The starting design was a 122-residue nanobody modelled against coenzyme PQQ synthesis protein D (PqqD) from Paenibacillus.

Target sequence: MASYIHKEKFEVLELDGESVILNADAFMVTTLNEVGSFCWSLLHEPCTIRQMIQTVQTHYAVEDESIEQDIEQFVTHLMDCGLIRHAS

Starting nanobody: QVQLQESGGGLVQAGGSLRLSCAKSGRTSGPLNMGWFRQAPGKEREFVAAITPNSYITNYADSVKGRFTILRDKGMNTAYLQMNSLEPEDTAVYYCAAGLILSPSEEAWDFWGQGTQVTVSS

The predicted pose of the binder on its target:
């Protein structure tokens, strides 16, 4: 099972439960909404998509299948942005 | 076929604000990321901003962060670019784009609009 982690240390600013990630090498700024910021915080350590889904469902007390799809897409987009990598 | 139509461009004085809209129409197999690029005269087209279908992630070129905001309606077919504190250097043709890969690289985007002119006078 694939696990994911922050690709490298980025400068991260938090404001009102949202995160702003500075990618100076790419001249890019990424903002994450509240749920995205929570998921991002889990990636300080190696984390599988299944673990992330379970943690989000427990934290927000939800079991909606749309959350599972959102988290899978979220991880895919972070990979596309070059913000996370495979941990293993 | 996906079609993108920009609107809202025009002439504005420095320090002013402008809001661009991009309407996406046509059939897709799934929701697409939407983004904005711009091209000033004599320069290459450059990334401005992008947003995912569910708005979890927004990306900005560092040159516009804090001044521009990309937004998307709940129907996922319209994206907006709110541009505040405009400077003469923001003068360009602004293009809407849509695609499956969230990237600042223009080659990653599958569909493009015709562009709308934004001119900021000093």
């Amino acid at each position: 099972m694939a696990s994911y982690i922050h690709k490298e240390k980025f400068e991260v600013l938090e404001l009102d439960g949202e995160s702003v990630i500075l990618n100076a090498d790419a001249f890019m700024v990424t903002t994450l909404n509240e749920v995205g910021s929570f998921c991002w915080s889990l990636l300080h350590e190696p984390c599988t998509i299944r673990q992330m889904i379970q943690t989000v469902q427990t934290h927000y007390a939800v079991e909606d299948e749309s959350i599972e799809q959102d988290i899978e897409q979220f991880v895919t987009h972070l990979m596309d942005c070059g913000l996370i990598r495979h941990a293993s | 076929q996906v079609q993108l139509q920009e609107s809202g461009g025009g002439l504005v004085q420095a320090g002013g604000s402008l809001r661009l809209s991009c309407a996406k129409s046509g059939r897709t197999s799934g929701p697409l990321n939407m983004g904005w690029f711009r091209q000033a005269p004599g320069k290459e087209r450059e990334f401005v901003a992008a947003i995912t279908p569910n708005s979890y992630i927004t990306n900005y070129a560092d040159s516009v962060k804090g001044r521009f905001t990309i937004l998307r309606d709940k129907g996922m077919n319209t994206a907006y670019l709110q541009m505040n504190s405009l400077e003469p250097e923001d003068t360009a043709v602004y293009y809407c784009a849509a695609g499956l890969i969230l990237s600042p690289s223009e080659e990653a985007w599958d569909f493009w609009g015709q562009g709308t002119q934004v001119t900021v006078s000093s």

Numbering runs sequentially along each chain, without an antibody scheme. All structures were computed, and every statement about binding is a prediction from a modelled interface, not a measurement.

The nanobody lay along a target strand, where its Tyr56, Thr58, Tyr60 and Asp62 made backbone hydrogen bonds with target Asn33, Thr31, Val29 and Phe27, respectively. CDR2 side chains reached the target helix bearing Asp70, Phe74 and His77. In CDR3, Ile101 and Leu102 met that helix near Asp80 and Cys81, while Pro104 joined framework Phe47 against target Met28.

The first candidate was Y56K. Besides its backbone bond, binder Tyr56 rested against target Val35, Asp70 and Phe74 and hydrogen-bonded to Asp70. The candidate was predicted to bind far worse than the start. It had no reliable pose, but a plausible reading is that a charged amine suited the nonpolar Val35 and Phe74 poorly, even with an acid nearby.

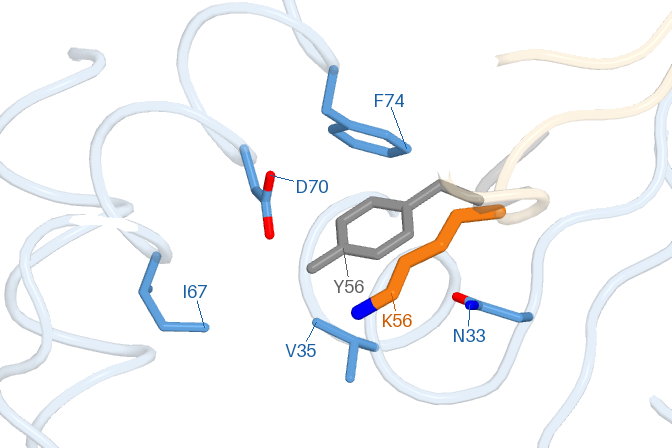
Y56K is overlaid on the earlier pose, with the old side chain gray, the new one orange, and target residues including Val35, Asp70 and Phe74 blue. Each close-up shows one of several predicted models, with close polar atoms joined by dashes; only those that persist from model to model count as bonds in the text.

I57W replaced a CDR2 isoleucine that nestled among target Leu32, Phe74, His77 and Leu78. This candidate scored far below the start and could not be placed with confidence. Tryptophan is also hydrophobic, so its much larger shape was the likelier problem.

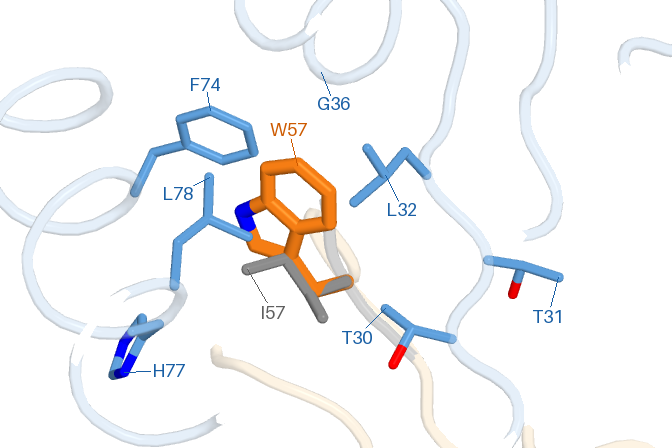
I57W is superimposed on the earlier pose among target Leu32, Phe74, His77 and Leu78.

Y56H put a smaller ring where the binder's tyrosine met target Val35, Asp70 and Phe74. It was a poorer predicted binder than the start. Its pose was uncertain, though histidine may have been too polar for this patch.

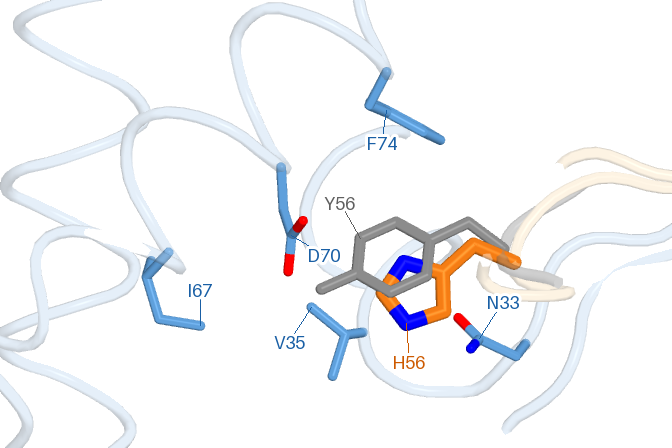
Y56H is laid onto the earlier pose beside target Val35, Asp70 and Phe74.

N54K changed a CDR2 asparagine that only grazed target Asp70 and Gln73. The replacement was expected to help. Lys54 lay against Asp70 and formed a salt bridge with it, which probably outweighed the contacts lost between binder Tyr56 and target Phe74 and between binder Ile57 and target His77. This became the best design so far, and N54K was carried forward.

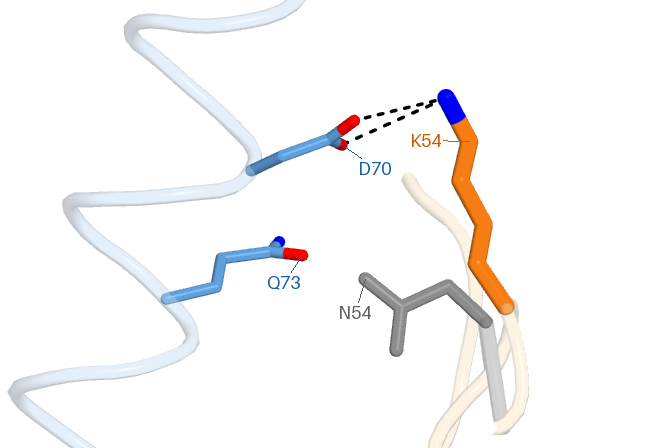
N54K is shown with target Asp70 and Gln73.

On that background, Y56R replaced the tyrosine, which now touched target Asn33, Val35 and Asp70 and kept its hydrogen bonds. The candidate scored far below the best design so far. No dependable pose emerged. As with lysine, positive charge seemed unwelcome here, although it had been favored just two positions away.

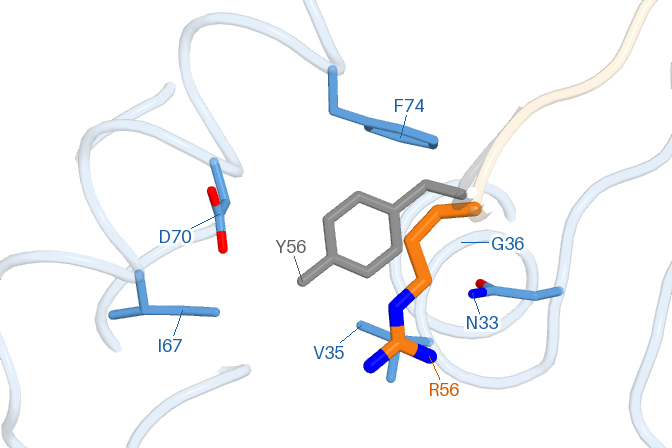
Y56R is overlaid on the earlier pose near target Asn33, Val35, Asp70 and Phe74.

I57S exchanged the binder side chain lying against target Leu32, Phe74 and Leu78 for a small, polar one. It was predicted to be very harmful. The placement was unreliable, but serine would presumably leave this hydrophobic cluster poorly covered.

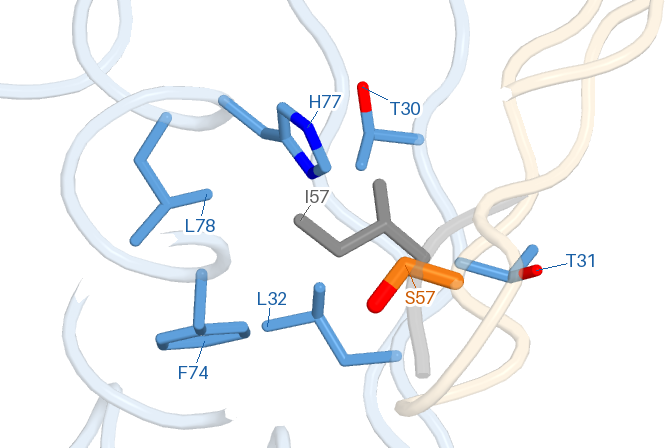
I57S is set on the earlier pose with target Leu32, Phe74 and Leu78.

N59D turned a CDR2 amide into an acid. Asn59 had touched target Met28 and hydrogen-bonded to Thr30. The candidate was predicted to bind far worse. Asp59 nevertheless kept those contacts and added a hydrogen bond to target His77. Binder Lys54, Ser55 and Ile57 also gained contacts, while Ile101 and Leu102 lost theirs with target Asp80 and Cys81. The cost of partly burying a charge, or the loosening of CDR3, may have outweighed the new bonds.

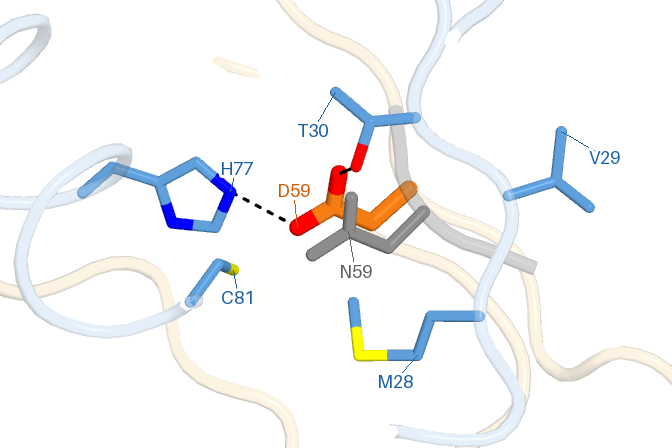
N59D appears with target Met28, Thr30, His77 and Cys81.

I57F placed an aromatic ring where the binder's isoleucine met target Leu32, Phe74 and Leu78. It was expected to hurt greatly, and it yielded no trustworthy pose. Together with tryptophan and serine, it suggested that the site needed both the nonpolar character and the compact, branched shape of isoleucine.

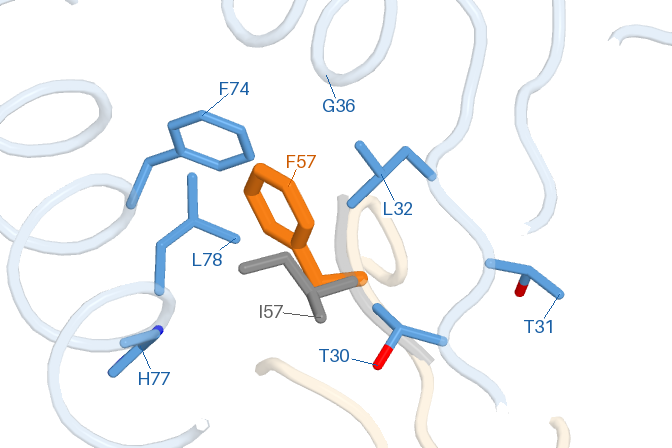
I57F is superimposed on the earlier pose beside target Leu32, Phe74 and Leu78.

In CDR3, L102F replaced a leucine resting on target His77 and Cys81. It was predicted to be harmless, scoring about level with the best design so far. Phe102 kept both contacts and added a backbone hydrogen bond to Cys81. There was apparently room for a larger nonpolar group but little reward for it, and leucine was retained.

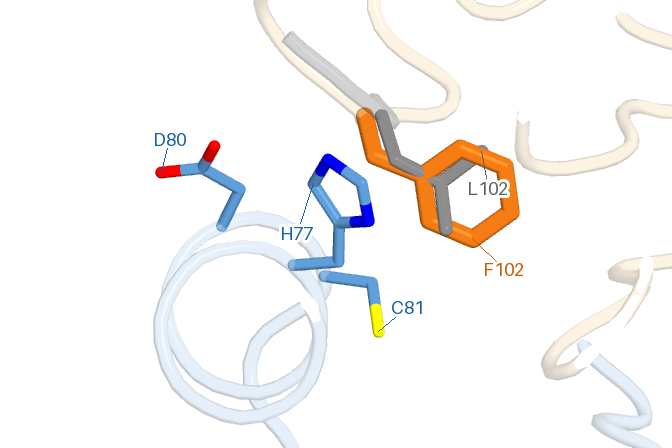
L102F is shown beside target His77, Asp80 and Cys81.

T52H changed a CDR2 threonine that leaned on target His77. The candidate was predicted to bind worse. His52 instead touched target Asp70, Gln73 and Phe74 and hydrogen-bonded to the Asp70 backbone. Binder Pro31 and Lys54 found new partners, but Tyr56 lost its hydrogen bond to Asp70, and CDR3 lost its contacts with target Asp80 and Cys81. The larger ring probably shifted the nanobody into a less favorable seat.

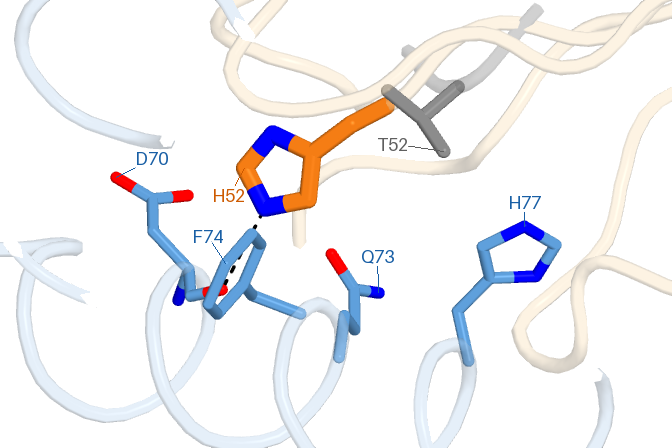
T52H appears among target Asp70, Gln73, Phe74 and His77.

Y56F removed the hydroxyl from binder Tyr56, which touched target Asn33 and Val35 and hydrogen-bonded to Asp70. Predicted binding was about unchanged, and the replacement was not kept. Phe56 held the backbone bond to Asn33 and lay against target Asp70 and Phe74. The hydrogen bond to Asp70 therefore seemed dispensable.

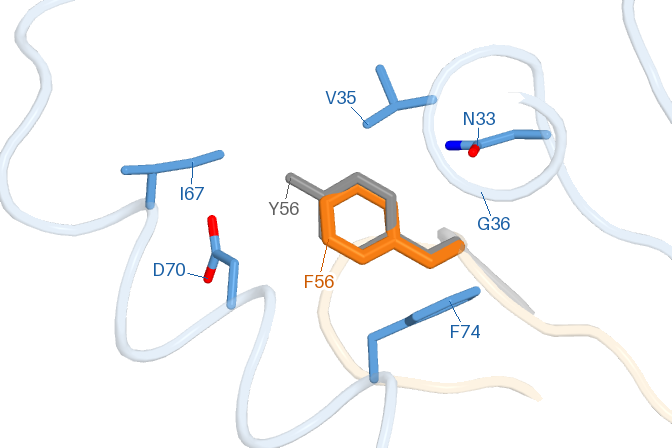
Y56F is shown with target Asn33, Val35, Asp70 and Phe74.

Y56M put a flexible thioether in place of the same ring beside target Asn33, Val35 and Asp70. This candidate was a better predicted binder. Met56 kept the backbone bond and fitted against target Asn33, Val35 and Phe74, giving up Asp70. An uncharged, pliable chain may have followed this nonpolar surface better than a ring, without the charge of lysine or arginine. The best design so far became N54K+Y56M.

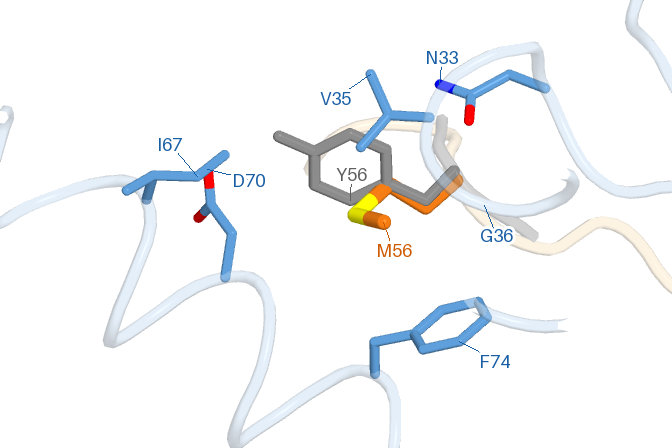
Y56M is drawn beside target Asn33, Val35, Asp70 and Phe74.

T52A shortened the binder threonine in contact with target His77. It scored far below the best design so far. Ala52 scarcely reached His77, and binder Phe47 lost its contact with target Met28. Since histidine had also scored lower, the position seemed to call for something near threonine's size.

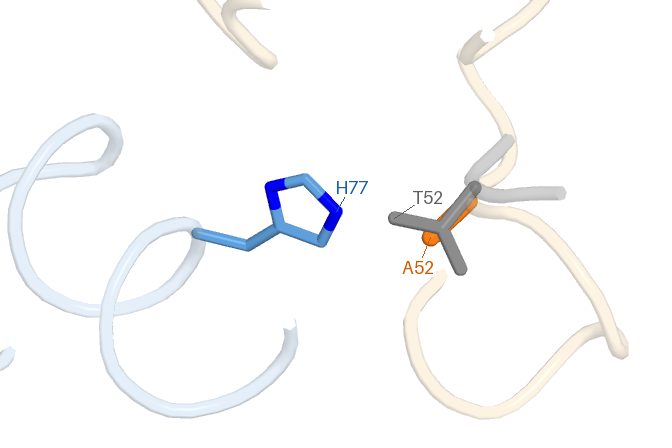
T52A is shown next to target His77.

N33S changed the binder's own Asn33, a CDR1 residue that only brushed target His77. The replacement was predicted to be very harmful. Ser33 brushed His77 too, and binder Leu102 lost its contact with target Cys81. These small differences did not explain so large a drop.

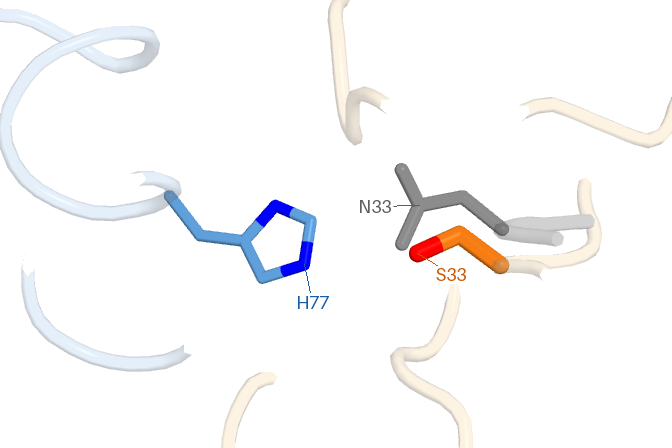
The binder replacement N33S appears with target His77.

L102H introduced a polar ring where the CDR3 leucine met target His77 and Cys81. It was a much poorer predicted binder. Both contacts persisted, and binder Asn59 gained packing against target Thr30, so contacts alone gave no explanation. Because phenylalanine had been tolerated, polarity was a likelier cause than ring shape.

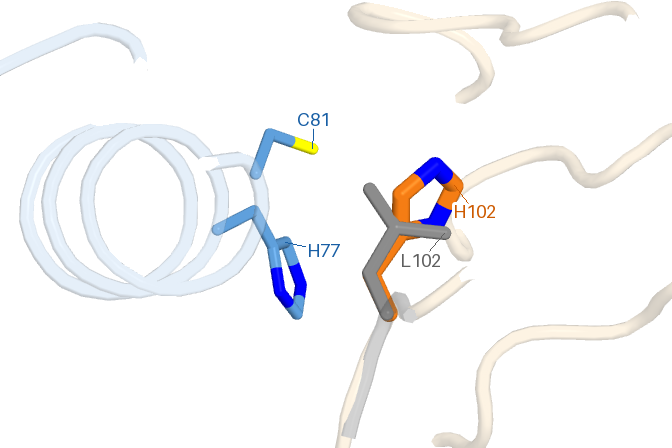
L102H is drawn with target His77 and Cys81.

T58R replaced a CDR2 threonine whose backbone paired with that of target Thr31. The candidate scored above the best design so far. Arg58 made the same bond and no new contact, leaving the gain unexplained, although longer-range attraction to this acidic target is one possibility. N54K+Y56M+T58R was carried forward.

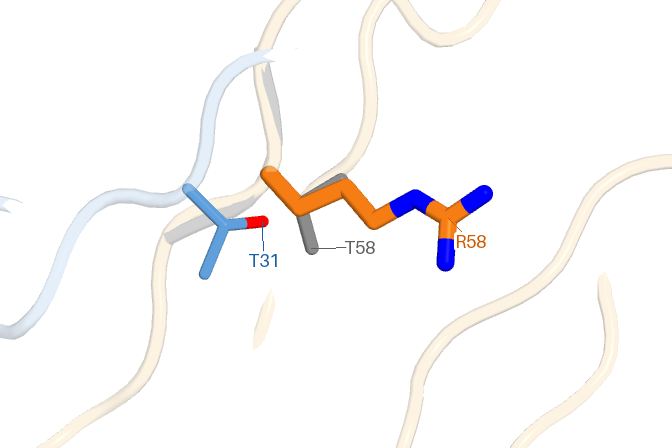
T58R is shown beside target Thr31.

R58Y exchanged that new arginine, backbone-bonded to target Thr31, for an aromatic residue. It was predicted to bind far worse. Tyr58 kept the bond and even added packing against Thr31. Losing the charge may have contributed, but the contacts did not account for the size of the decline.

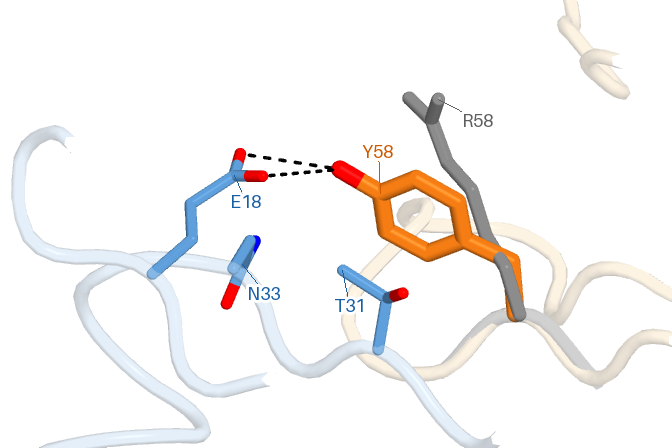
R58Y appears with target Glu18, Thr31 and Asn33.

N33Y enlarged the CDR1 asparagine that lightly touched target His77. It was expected to hurt substantially. Tyr33 both pressed against His77 and hydrogen-bonded to it, so added contact again failed to track the outcome. With serine also disfavored, asparagine may have served to support the nanobody's own loops.

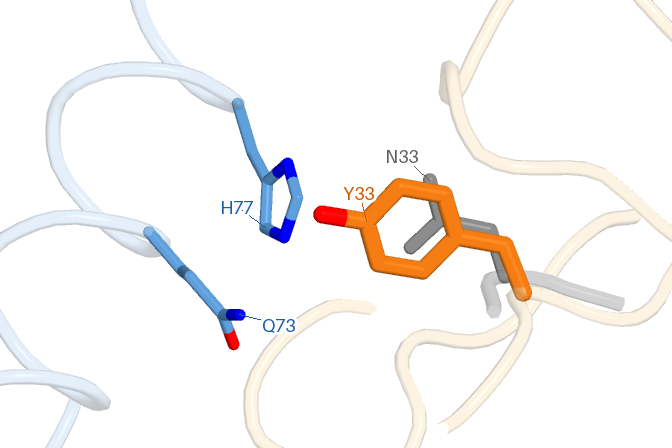
The binder replacement N33Y is shown with target Gln73 and His77.

R58G removed the side chain from the binder residue paired with target Thr31. The candidate scored below the best design so far. Gly58 kept the pairing and made a further hydrogen bond to Thr31 through its backbone, while binder Tyr60 gained contact with Thr31. Like threonine and tyrosine, glycine lacks arginine's charge, and its flexibility may also have made the strand harder to order.

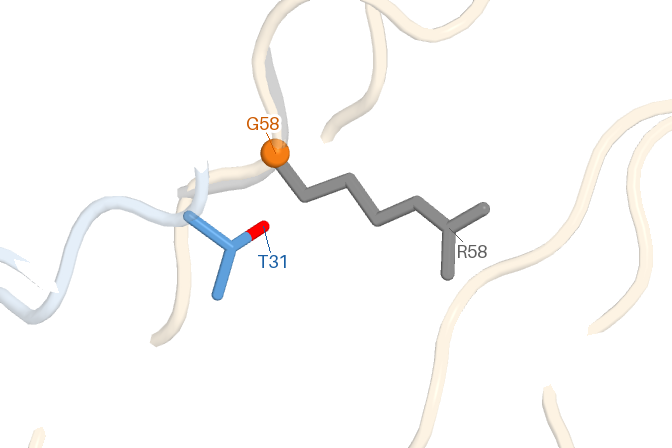
R58G is drawn next to target Thr31.

The best design overall was N54K+Y56M+T58R. It was predicted to bind far better than the start, with a confidently modelled interface.

Final nanobody: QVQLQESGGGLVQAGGSLRLSCAKSGRTSGPLNMGWFRQAPGKEREFVAAITPKSMIRNYADSVKGRFTILRDKGMNTAYLQMNSLEPEDTAVYYCAAGLILSPSEEAWDFWGQGTQVTVSS

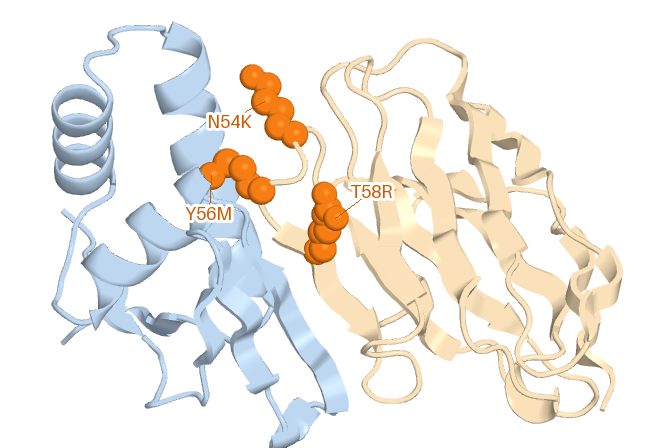
The final complex is shown with the target pale blue, the binder pale orange, and the side chains that differ from the start as orange spheres.

For this target, the predictions favored a binder whose backbone at positions 56, 58, 60 and 62 paired with the target from Phe27 to Asn33, with binder Phe47 and Pro104 against target Met28. In CDR2, they favored a modestly sized Thr52 against target His77, a positive Lys54 beside Asp70, and a compact, hydrophobic Ile57 among Leu32, Phe74 and Leu78. Binder position 56 did best with an uncharged, largely nonpolar side chain, especially methionine, and position 58 with arginine. Neutral asparagine was preferred at binder positions 33 and 59, and leucine or phenylalanine at 102.

The changes to avoid in the binder, by these predictions, were positive charge or histidine at 56, aromatic or small polar residues at 57, an acid at 59, histidine at 102, tyrosine or glycine at 58, and the smaller or larger residues tried at 33 and 52. Extra contacts alone were a poor guide to predicted binding.